# Side-chain changes in a minibinder against dihydroneopterin aldolase

The target is dihydroneopterin aldolase from Sutterellaceae.

Target sequence: MTLEELQLSCRRIYIEDLRLLARLGIYPHEIAAAQEILISASVWVDKKPLGEDIENTVSYATLAEIARRIVRSHHFLVETVVEEMIREIRVLPGVRAGRVDCRKTHAVTGADASGVEEFFLNEQ

Starting binder sequence: GSSNIEFSPEVQEYIEAFKEVIKEAKEEGSDFVKSILESAAKFMKKRFGMTEEEVEEFLEQLQ

Structure prediction before any mutation:
């Protein structure tokens, strides 16, 4: 499925630049203390016929809840945060595809941010 | 004593850092602490080439 096909047949539900504090990295100072990170997540879900059925709709609040829970634990790699988030969001109802981005805001001098971005496509 | 292993200042830095993680994790249960210890042990083996005896002493100091 192409990006254009997703845009035409799916609804994107997302959070952008959720600011969190996380122990993220392999250096002692990154393990000992939390640092600022930004998490963005998107899911593309099937459009549904008009109706107020909240149980068949992924909430952007759910994306934020998943992110907050995962970063409460220390992680050595930014990739691990992204992978754990993807594992949880890809099984949410109606998800056809998604994206997770996790960035450190102070890891590279002179850069506004650096991090890992991963997309996924569910089969079906 | 032969049972005491002297860790470098760099390894001691990691010990103190992981103690902070362990302290926080104890509020979430013993199963979570075990996962952290396993991850820390694996990391220290790779980064510093620790022997099994050195890993045992490292883990003991975290607890």
């Amino acid at each position: 499925m192409t990006l254009e096909e997703l845009q035409l047949s799916c609804r994107r539900i997302y959070i952008e630049d959720l600011r969190l504090l996380a122990r993220l990295g392999i250096y002692p100072h990154e393990i000992a203390a939390a640092q600022e990170i930004l998490i963005s997540a998107s899911v593309w879900v099937d459009k549904k016929p008009l109706g107020e059925d909240i149980e068949n709709t992924v909430s952007y609040a759910t994306l934020a809840e998943i992110a907050r829970r995962i970063v409460r634990s220390h992680h050595f790699l930014v990739e691990t945060v992204v992978e754990e988030m993807i594992r949880e969001i890809r099984v949410l109802p109606g998800v056809r595809a998604g994206r997770v981005d996790c960035r450190k805001t102070h890891a590279v001098t002179g850069a506004d941010a650096s991090g890992v971005e991963e997309f996924f496509l569910n089969e079906q | 004593g032969s049972s005491n292993i002297e860790f470098s200042p760099e390894v001691q830095e990691y010990i103190e850092a992981f103690k902070e993680v362990i302290k926080e994790a104890k509020e979430e249960g013993s199963d979570f602490v075990k996962s952290i210890l396993e991850s820390a042990a694996k990391f220290m083996k790779k980064r510093f080439g620790m022997t099994e005896e050195e890993v045992e002493e490292f883990l003991e100091q975290l607890q």

Every structure and binding effect described here is a computational prediction, and none was measured experimentally.

1. The first variant makes two changes in the binder's first helix, E20K and E24W. E20 only grazes target R23 and A32, while E24 forms a salt bridge with that arginine. The pair ranks far worse than the start and cannot be placed reliably on the target. Removing both acids and adding a positive charge near target R23 is a plausible cause, as is the bulk of tryptophan.

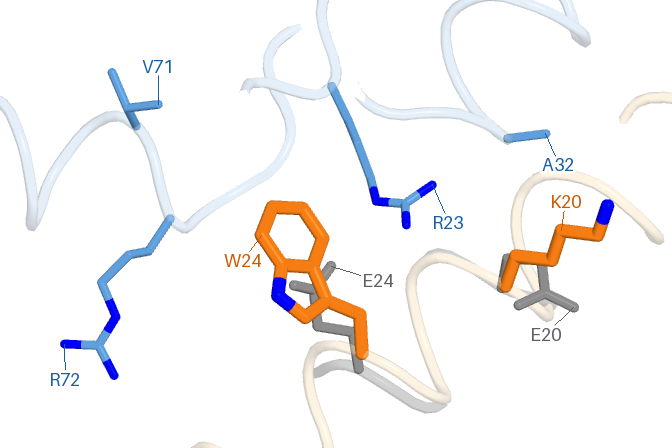
E20K and E24W, with old side chains in gray, new ones in orange, and target R23, A32, V71 and R72 in blue. Dashes in these pictures mark polar contacts in a single prediction; the text goes by what most predictions agree on, which may be fewer bonds.

2. A17S and V21F alter the same helix. Binder A17 rests against target P28, I31 and A32, and V21 against target I31 and H74. This variant scores below the start. S17 keeps its neighbors and adds a hydrogen bond to the backbone of target P28, F21 exchanges target I31 for R23, and binder F32 now reaches target R72. The lost packing against I31 may outweigh these gains, though either change could be responsible.

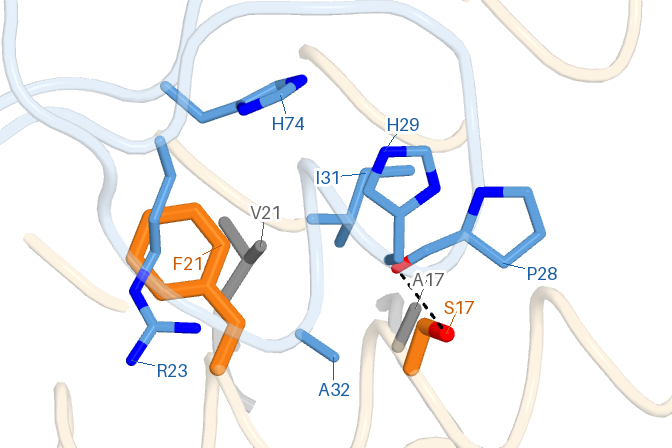
A17S and V21F beside target R23, P28, I31, A32 and H74.

3. Next come Y14R and E20D. Binder Y14 hydrogen-bonds to the backbone of target I26 and lies against target P28 and I31, whereas E20 makes only glancing contact. The combination is predicted to be very damaging, and no dependable binding mode emerges. A flexible, charged arginine is probably a poor substitute for a ring on this nonpolar surface, although E20D may contribute.

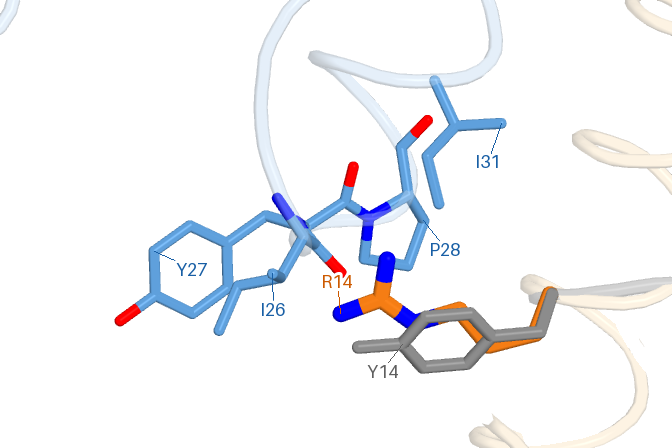
Y14R laid onto the earlier design's pose, with target I26, Y27, P28 and I31.

4. Y14D replaces the same tyrosine, the partner of target I26, P28 and I31, while E28D shortens a first-helix residue with no lasting target contact. The variant comes out far behind in the prediction, with its position on the target unresolved. Y14D is the likelier cause, since aspartate has much less reach and brings a charge to a nonpolar patch.

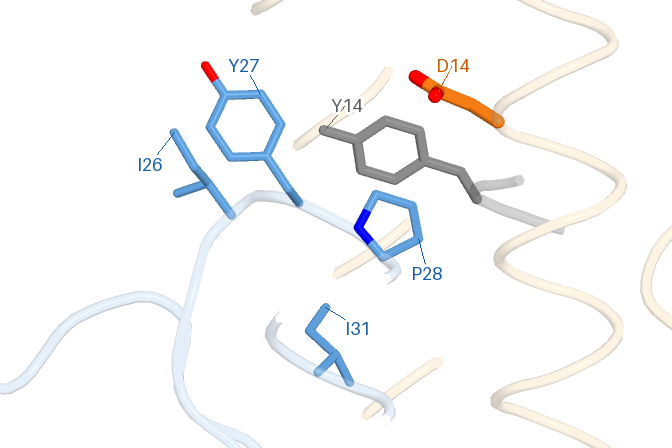
Y14D with target I26, Y27, P28 and I31.

5. E28I is paired with F43Q. Binder E28 has no regular partner on the target, but F43, in the second helix, sits against target I26 and F76. In silico, the pair underperforms the start by a wide margin. No trustworthy complex is obtained, perhaps because polar glutamine cannot replace the hydrophobic face of phenylalanine.

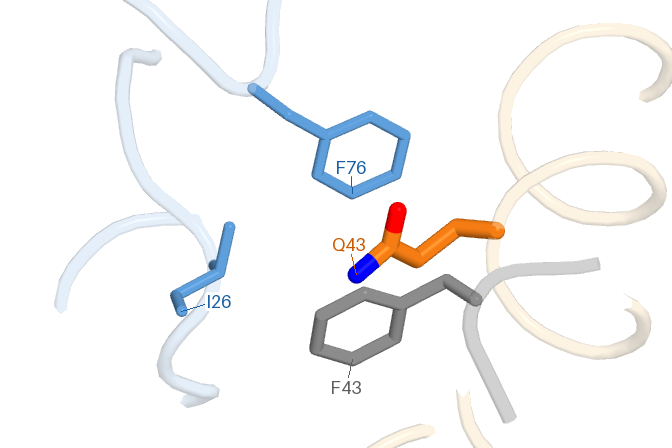
F43Q beside target I26 and F76.

6. V21L lengthens the binder side chain that touches target I31 and H74. It is predicted to be advantageous, and the variant becomes the running best. Leucine has the same partners, so the contacts alone do not explain the gain. Its extra carbon may fill the space between them more snugly.

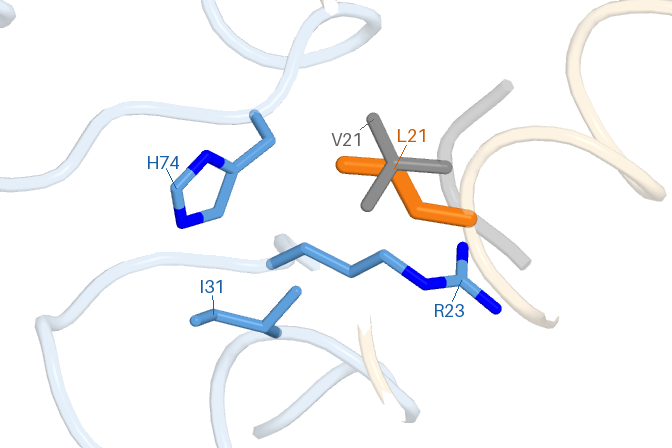
V21L among target R23, I31 and H74.

7. With L21 carried forward, the binder receives Y14S and E20Q. Y14 bonds to the backbone of target I26 and covers P28 and I31, and E20 now leans on target A32. The result ranks far worse than the running best and lacks a credible docked arrangement. Serine retains a hydroxyl, but is presumably too short to put it in the same place or to replace the ring's packing.

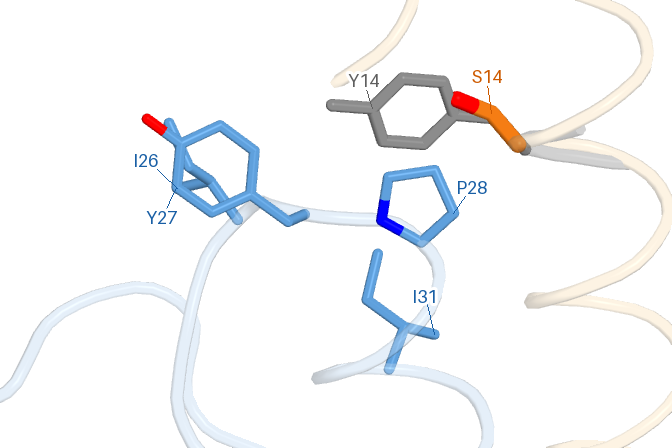
Y14S laid onto the earlier design's pose, near target I26, Y27, P28 and I31.

8. A17L and E20F enlarge two binder residues: A17, which meets target P28, I31 and A32, and E20, which also meets A32. Together they score far below the running best. The modelling cannot settle where the binder sits. Alanine's close fit suggests that leucine would crowd the target, though phenylalanine could add crowding of its own.

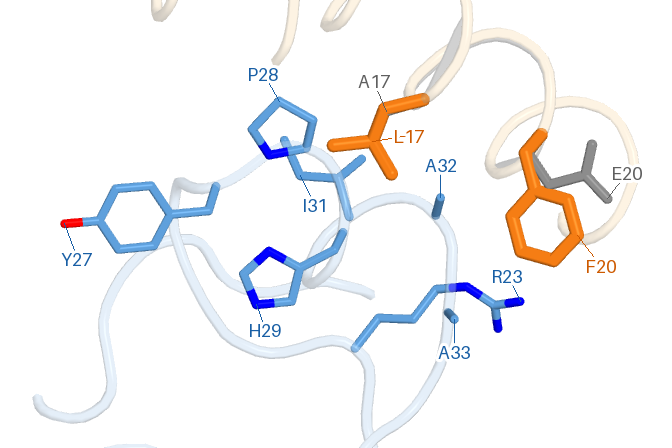
A17L and E20F laid onto the earlier design's pose, with target R23, P28, I31 and A32.

9. E20V and E24D change the binder glutamates that respectively touch target A32 and form a salt bridge with target R23. This variant comes out ahead in the prediction, and both changes join the running best. V20 keeps the A32 contact and D24 keeps the bridge, while binder L21 gains target R23 and binder A17 loses A32. Valine may suit the small nonpolar neighbor better while aspartate preserves the charge pairing, but their effects are not separated.

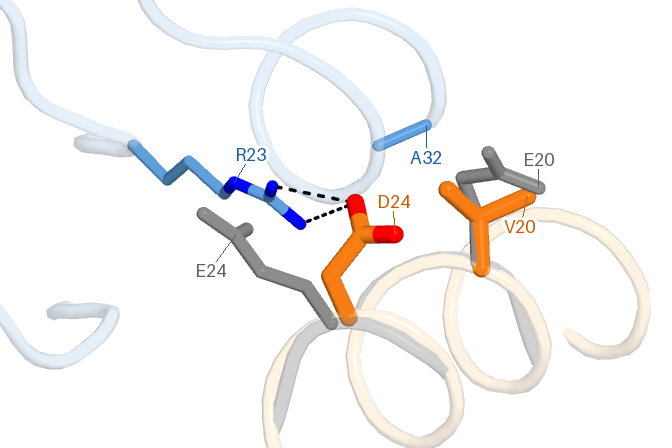
E20V and E24D with target R23 and A32.

10. L21N is combined with F32Y. Binder L21 contacts target R23, I31 and H74, and F32, on the second helix, contacts target S73. The variant ranks worse than the running best. Y32 keeps S73 and adds packing and a hydrogen bond with target R72, but N21 hardly reaches leucine's partners. Reduced hydrophobic contact at position 21 seems to cost more than the new bond returns.

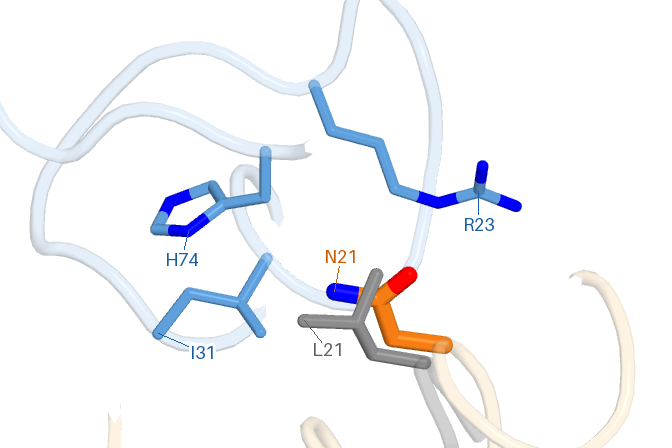
L21N beside target R23, I31 and H74.

11. F32A and S39R both fall in the binder's second helix, where F32 touches target S73 and S39 just brushes target F76. The pair outperforms the running best in silico, and both changes are kept. Binder A32 has no persistent target contact, while R39 lies against target F76 and hydrogen-bonds to the backbone and side chain of target H74. Binder D24 loses its packing with target R23 but retains the salt bridge. Arginine's reach could explain the gain, although trimming F32 may also matter.

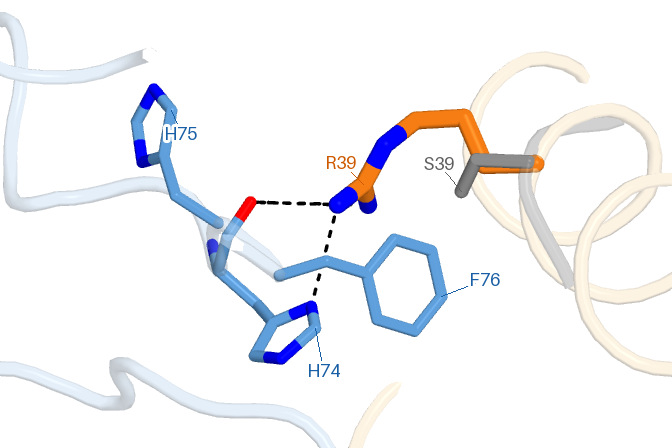
S39R with target H74, H75 and F76.

12. Y14F removes the hydroxyl from the binder tyrosine bonded to target I26, and L21F puts a ring where leucine meets target R23, I31 and H74. The prediction puts this variant far behind the running best. Both phenylalanines keep their predecessors' packing partners, but the hydrogen bond to the I26 backbone disappears. That points to the hydroxyl, with the caveat that F21 also appears in variant 2 and may itself fit poorly.

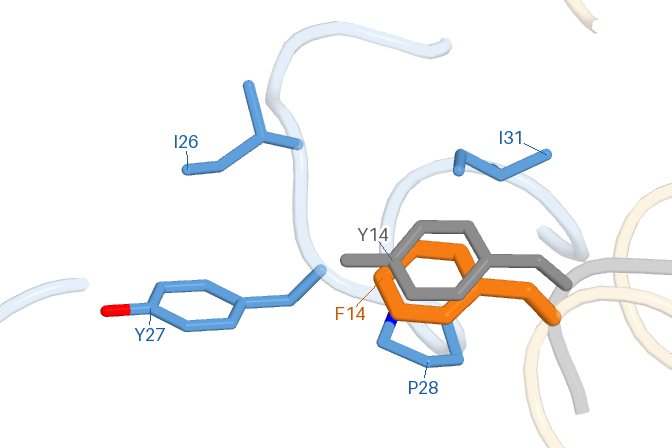
Y14F next to target I26, Y27, P28 and I31.

13. F18Y adds a hydroxyl to the binder ring that touches target I31 and F76, and R39N shortens the residue that engages target H74 and F76. The changes are predicted to be tolerated, ranking about level with the running best, and are not kept. Y18 retains only I31, while N39 loses the H74 bonds and scarcely meets F76. The contacts do not explain this result, which cautions against crediting R39 alone for variant 11.

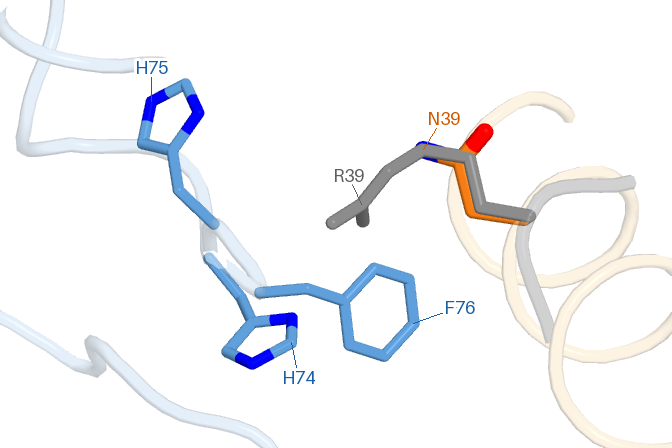
R39N with target H74, H75 and F76.

14. S8P changes a binder loop residue with no sustained target contact, and E13A trims a first-helix residue resting on target P28. The variant scores about the same as the running best, which stays in place. P8 remains out of steady contact and A13 still touches P28, suggesting that this contact does not need glutamate's charge or length.

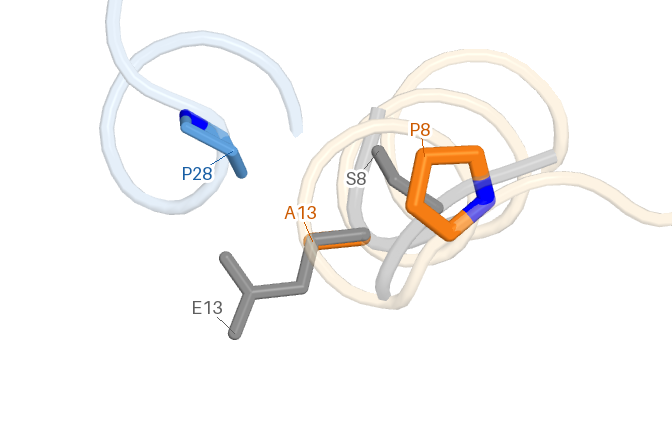
S8P and E13A, shown with target P28.

15. L21N now accompanies F43H. Binder L21 lies against target R23, I31 and H74, and F43 against target I26 and F76. This pairing is predicted to be severely damaging. N21 keeps only I31, adding a hydrogen bond to its backbone, H43 retains its neighbors, and binder R39 loses its bond to the side chain of target H74. Making both hydrophobic positions more polar probably gives poorer packing, even where contact persists.

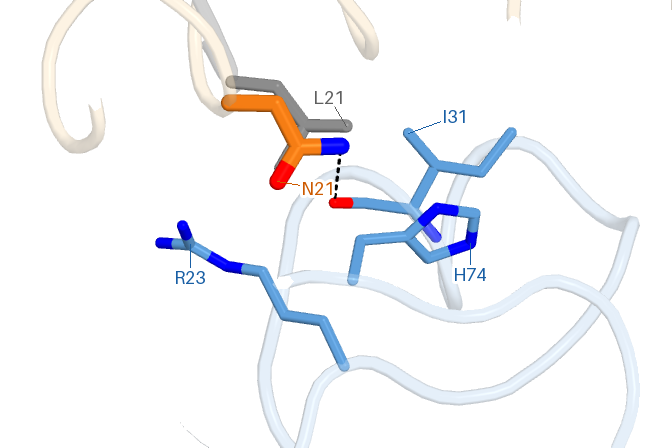
L21N among target R23, I31 and H74.

16. L21R and D24N both alter neighbors of target R23: binder L21 touches it along with target I31 and H74, and D24 forms the salt bridge. The variant ranks far worse than the running best. R21 brings a positive charge close to R23, N24 only skims the target, and binder R39 loses its contact with target F76 and its bond to the H74 side chain. Replacing attraction with repulsion is the likely problem.

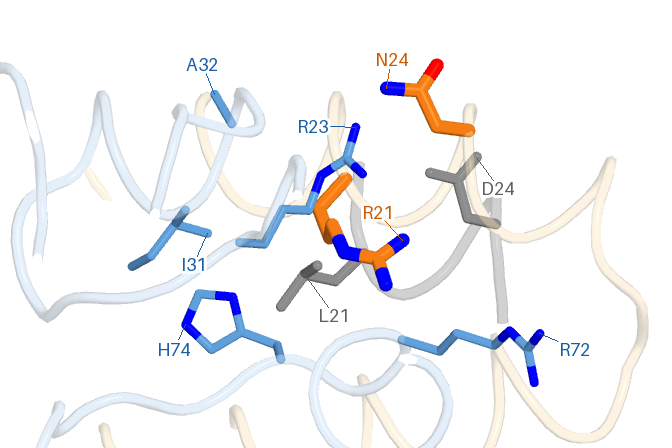
L21R and D24N near target R23, I31, A32, R72 and H74.

17. V20I enlarges the binder residue on target A32, while R39K replaces the arginine that bonds to target H74 and touches F76. In silico the result is roughly a tie, so neither change is adopted. I20 keeps its partner, and K39 keeps F76 and the H74 backbone bond, though not the side-chain bond. Similar chemistry appears to do much the same job at both positions.

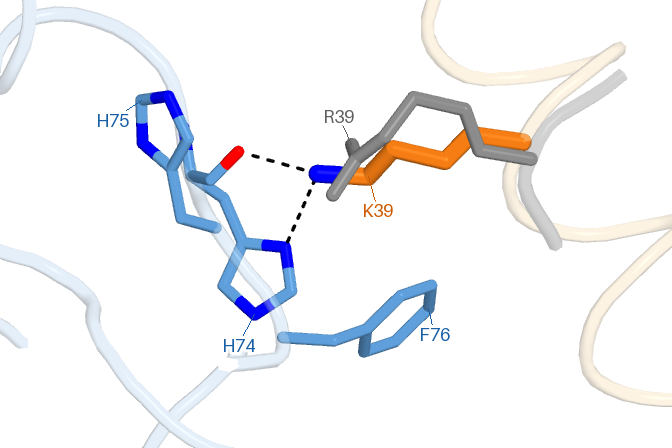
R39K beside target H74, H75 and F76.

18. R39K is made alone, at the binder position facing target H74 and F76. It is predicted to be tolerated without a clear gain, and the running best keeps arginine. Lysine again touches F76 and bonds only to the backbone of H74, so the side-chain bond looks dispensable. Comparison with variant 17 suggests that V20I is also close to neutral.

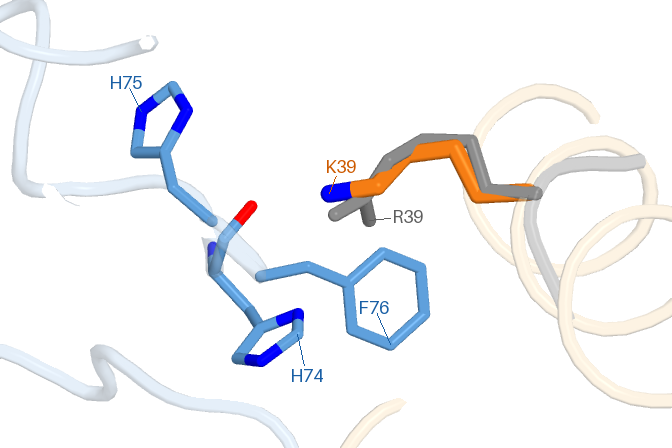
R39K with target H74, H75 and F76.

19. A17L enlarges the binder alanine against target P28 and I31, and D24G removes the side chain paired with target R23. The variant greatly underperforms the running best in silico, and its placement is uncertain. Leucine may crowd the interface, as suspected in variant 8, but glycine also gives up the salt bridge and tends to destabilize helices. Neither variant isolates A17L.

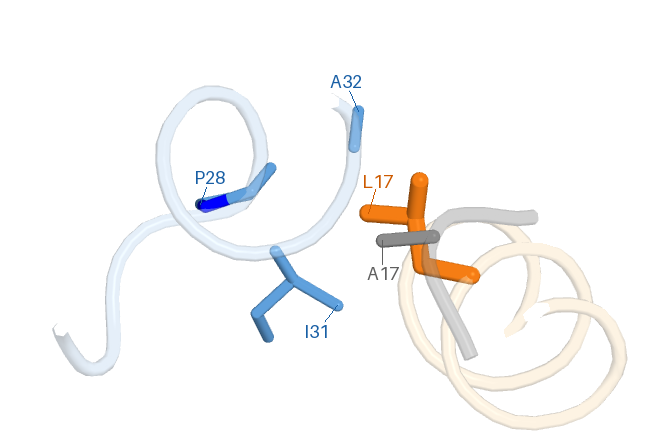
A17L beside target P28, I31 and A32.

The best design overall is variant 11, which carries E20V, V21L, E24D, F32A and S39R. It ranks far better than the start, and its interface is predicted with confidence.

Final binder sequence: GSSNIEFSPEVQEYIEAFKVLIKDAKEEGSDAVKSILERAAKFMKKRFGMTEEEVEEFLEQLQ

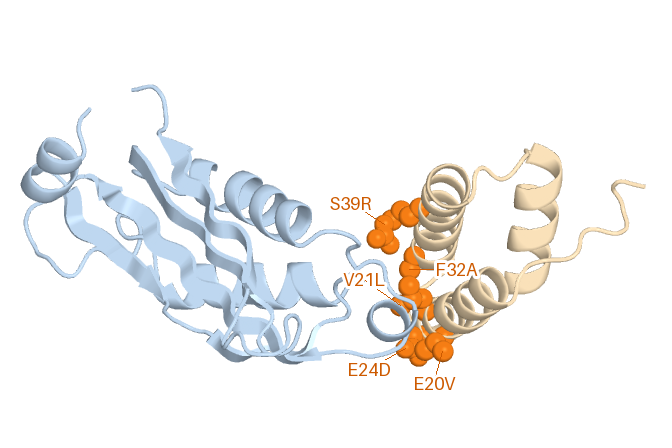
The whole final complex, with the target in pale blue, the binder in pale orange, and side chains that differ from the start as orange spheres.

The predictions favor a binder that covers target I26, P28, I31 and F76 with well-fitted, largely nonpolar side chains. On the binder, that means tyrosine at 14, for both its ring and its hydrogen bond to the target backbone, a small residue such as alanine at 17, an aromatic ring at 18 and phenylalanine at 43. Leucine is favored at 21, and is the only improvement traced to a single change.

Around this core, the predictions favor valine or isoleucine at binder position 20, against target A32, and an acid at 24, facing target R23. Arginine or lysine at 39 reaches target H74 and F76 and does well alongside alanine at binder position 32, although its hydrogen bonds may not be essential. Binder position 13 appears to accept alanine as readily as glutamate.

The predictions argue against replacing binder Y14, adding bulk at 17, putting polar residues at 21 or 43, placing phenylalanine at 21, removing the acid at 24, or bringing positive charge near target R23. Each of these cautions is inferred from paired changes, so the cost of any one alone remains uncertain.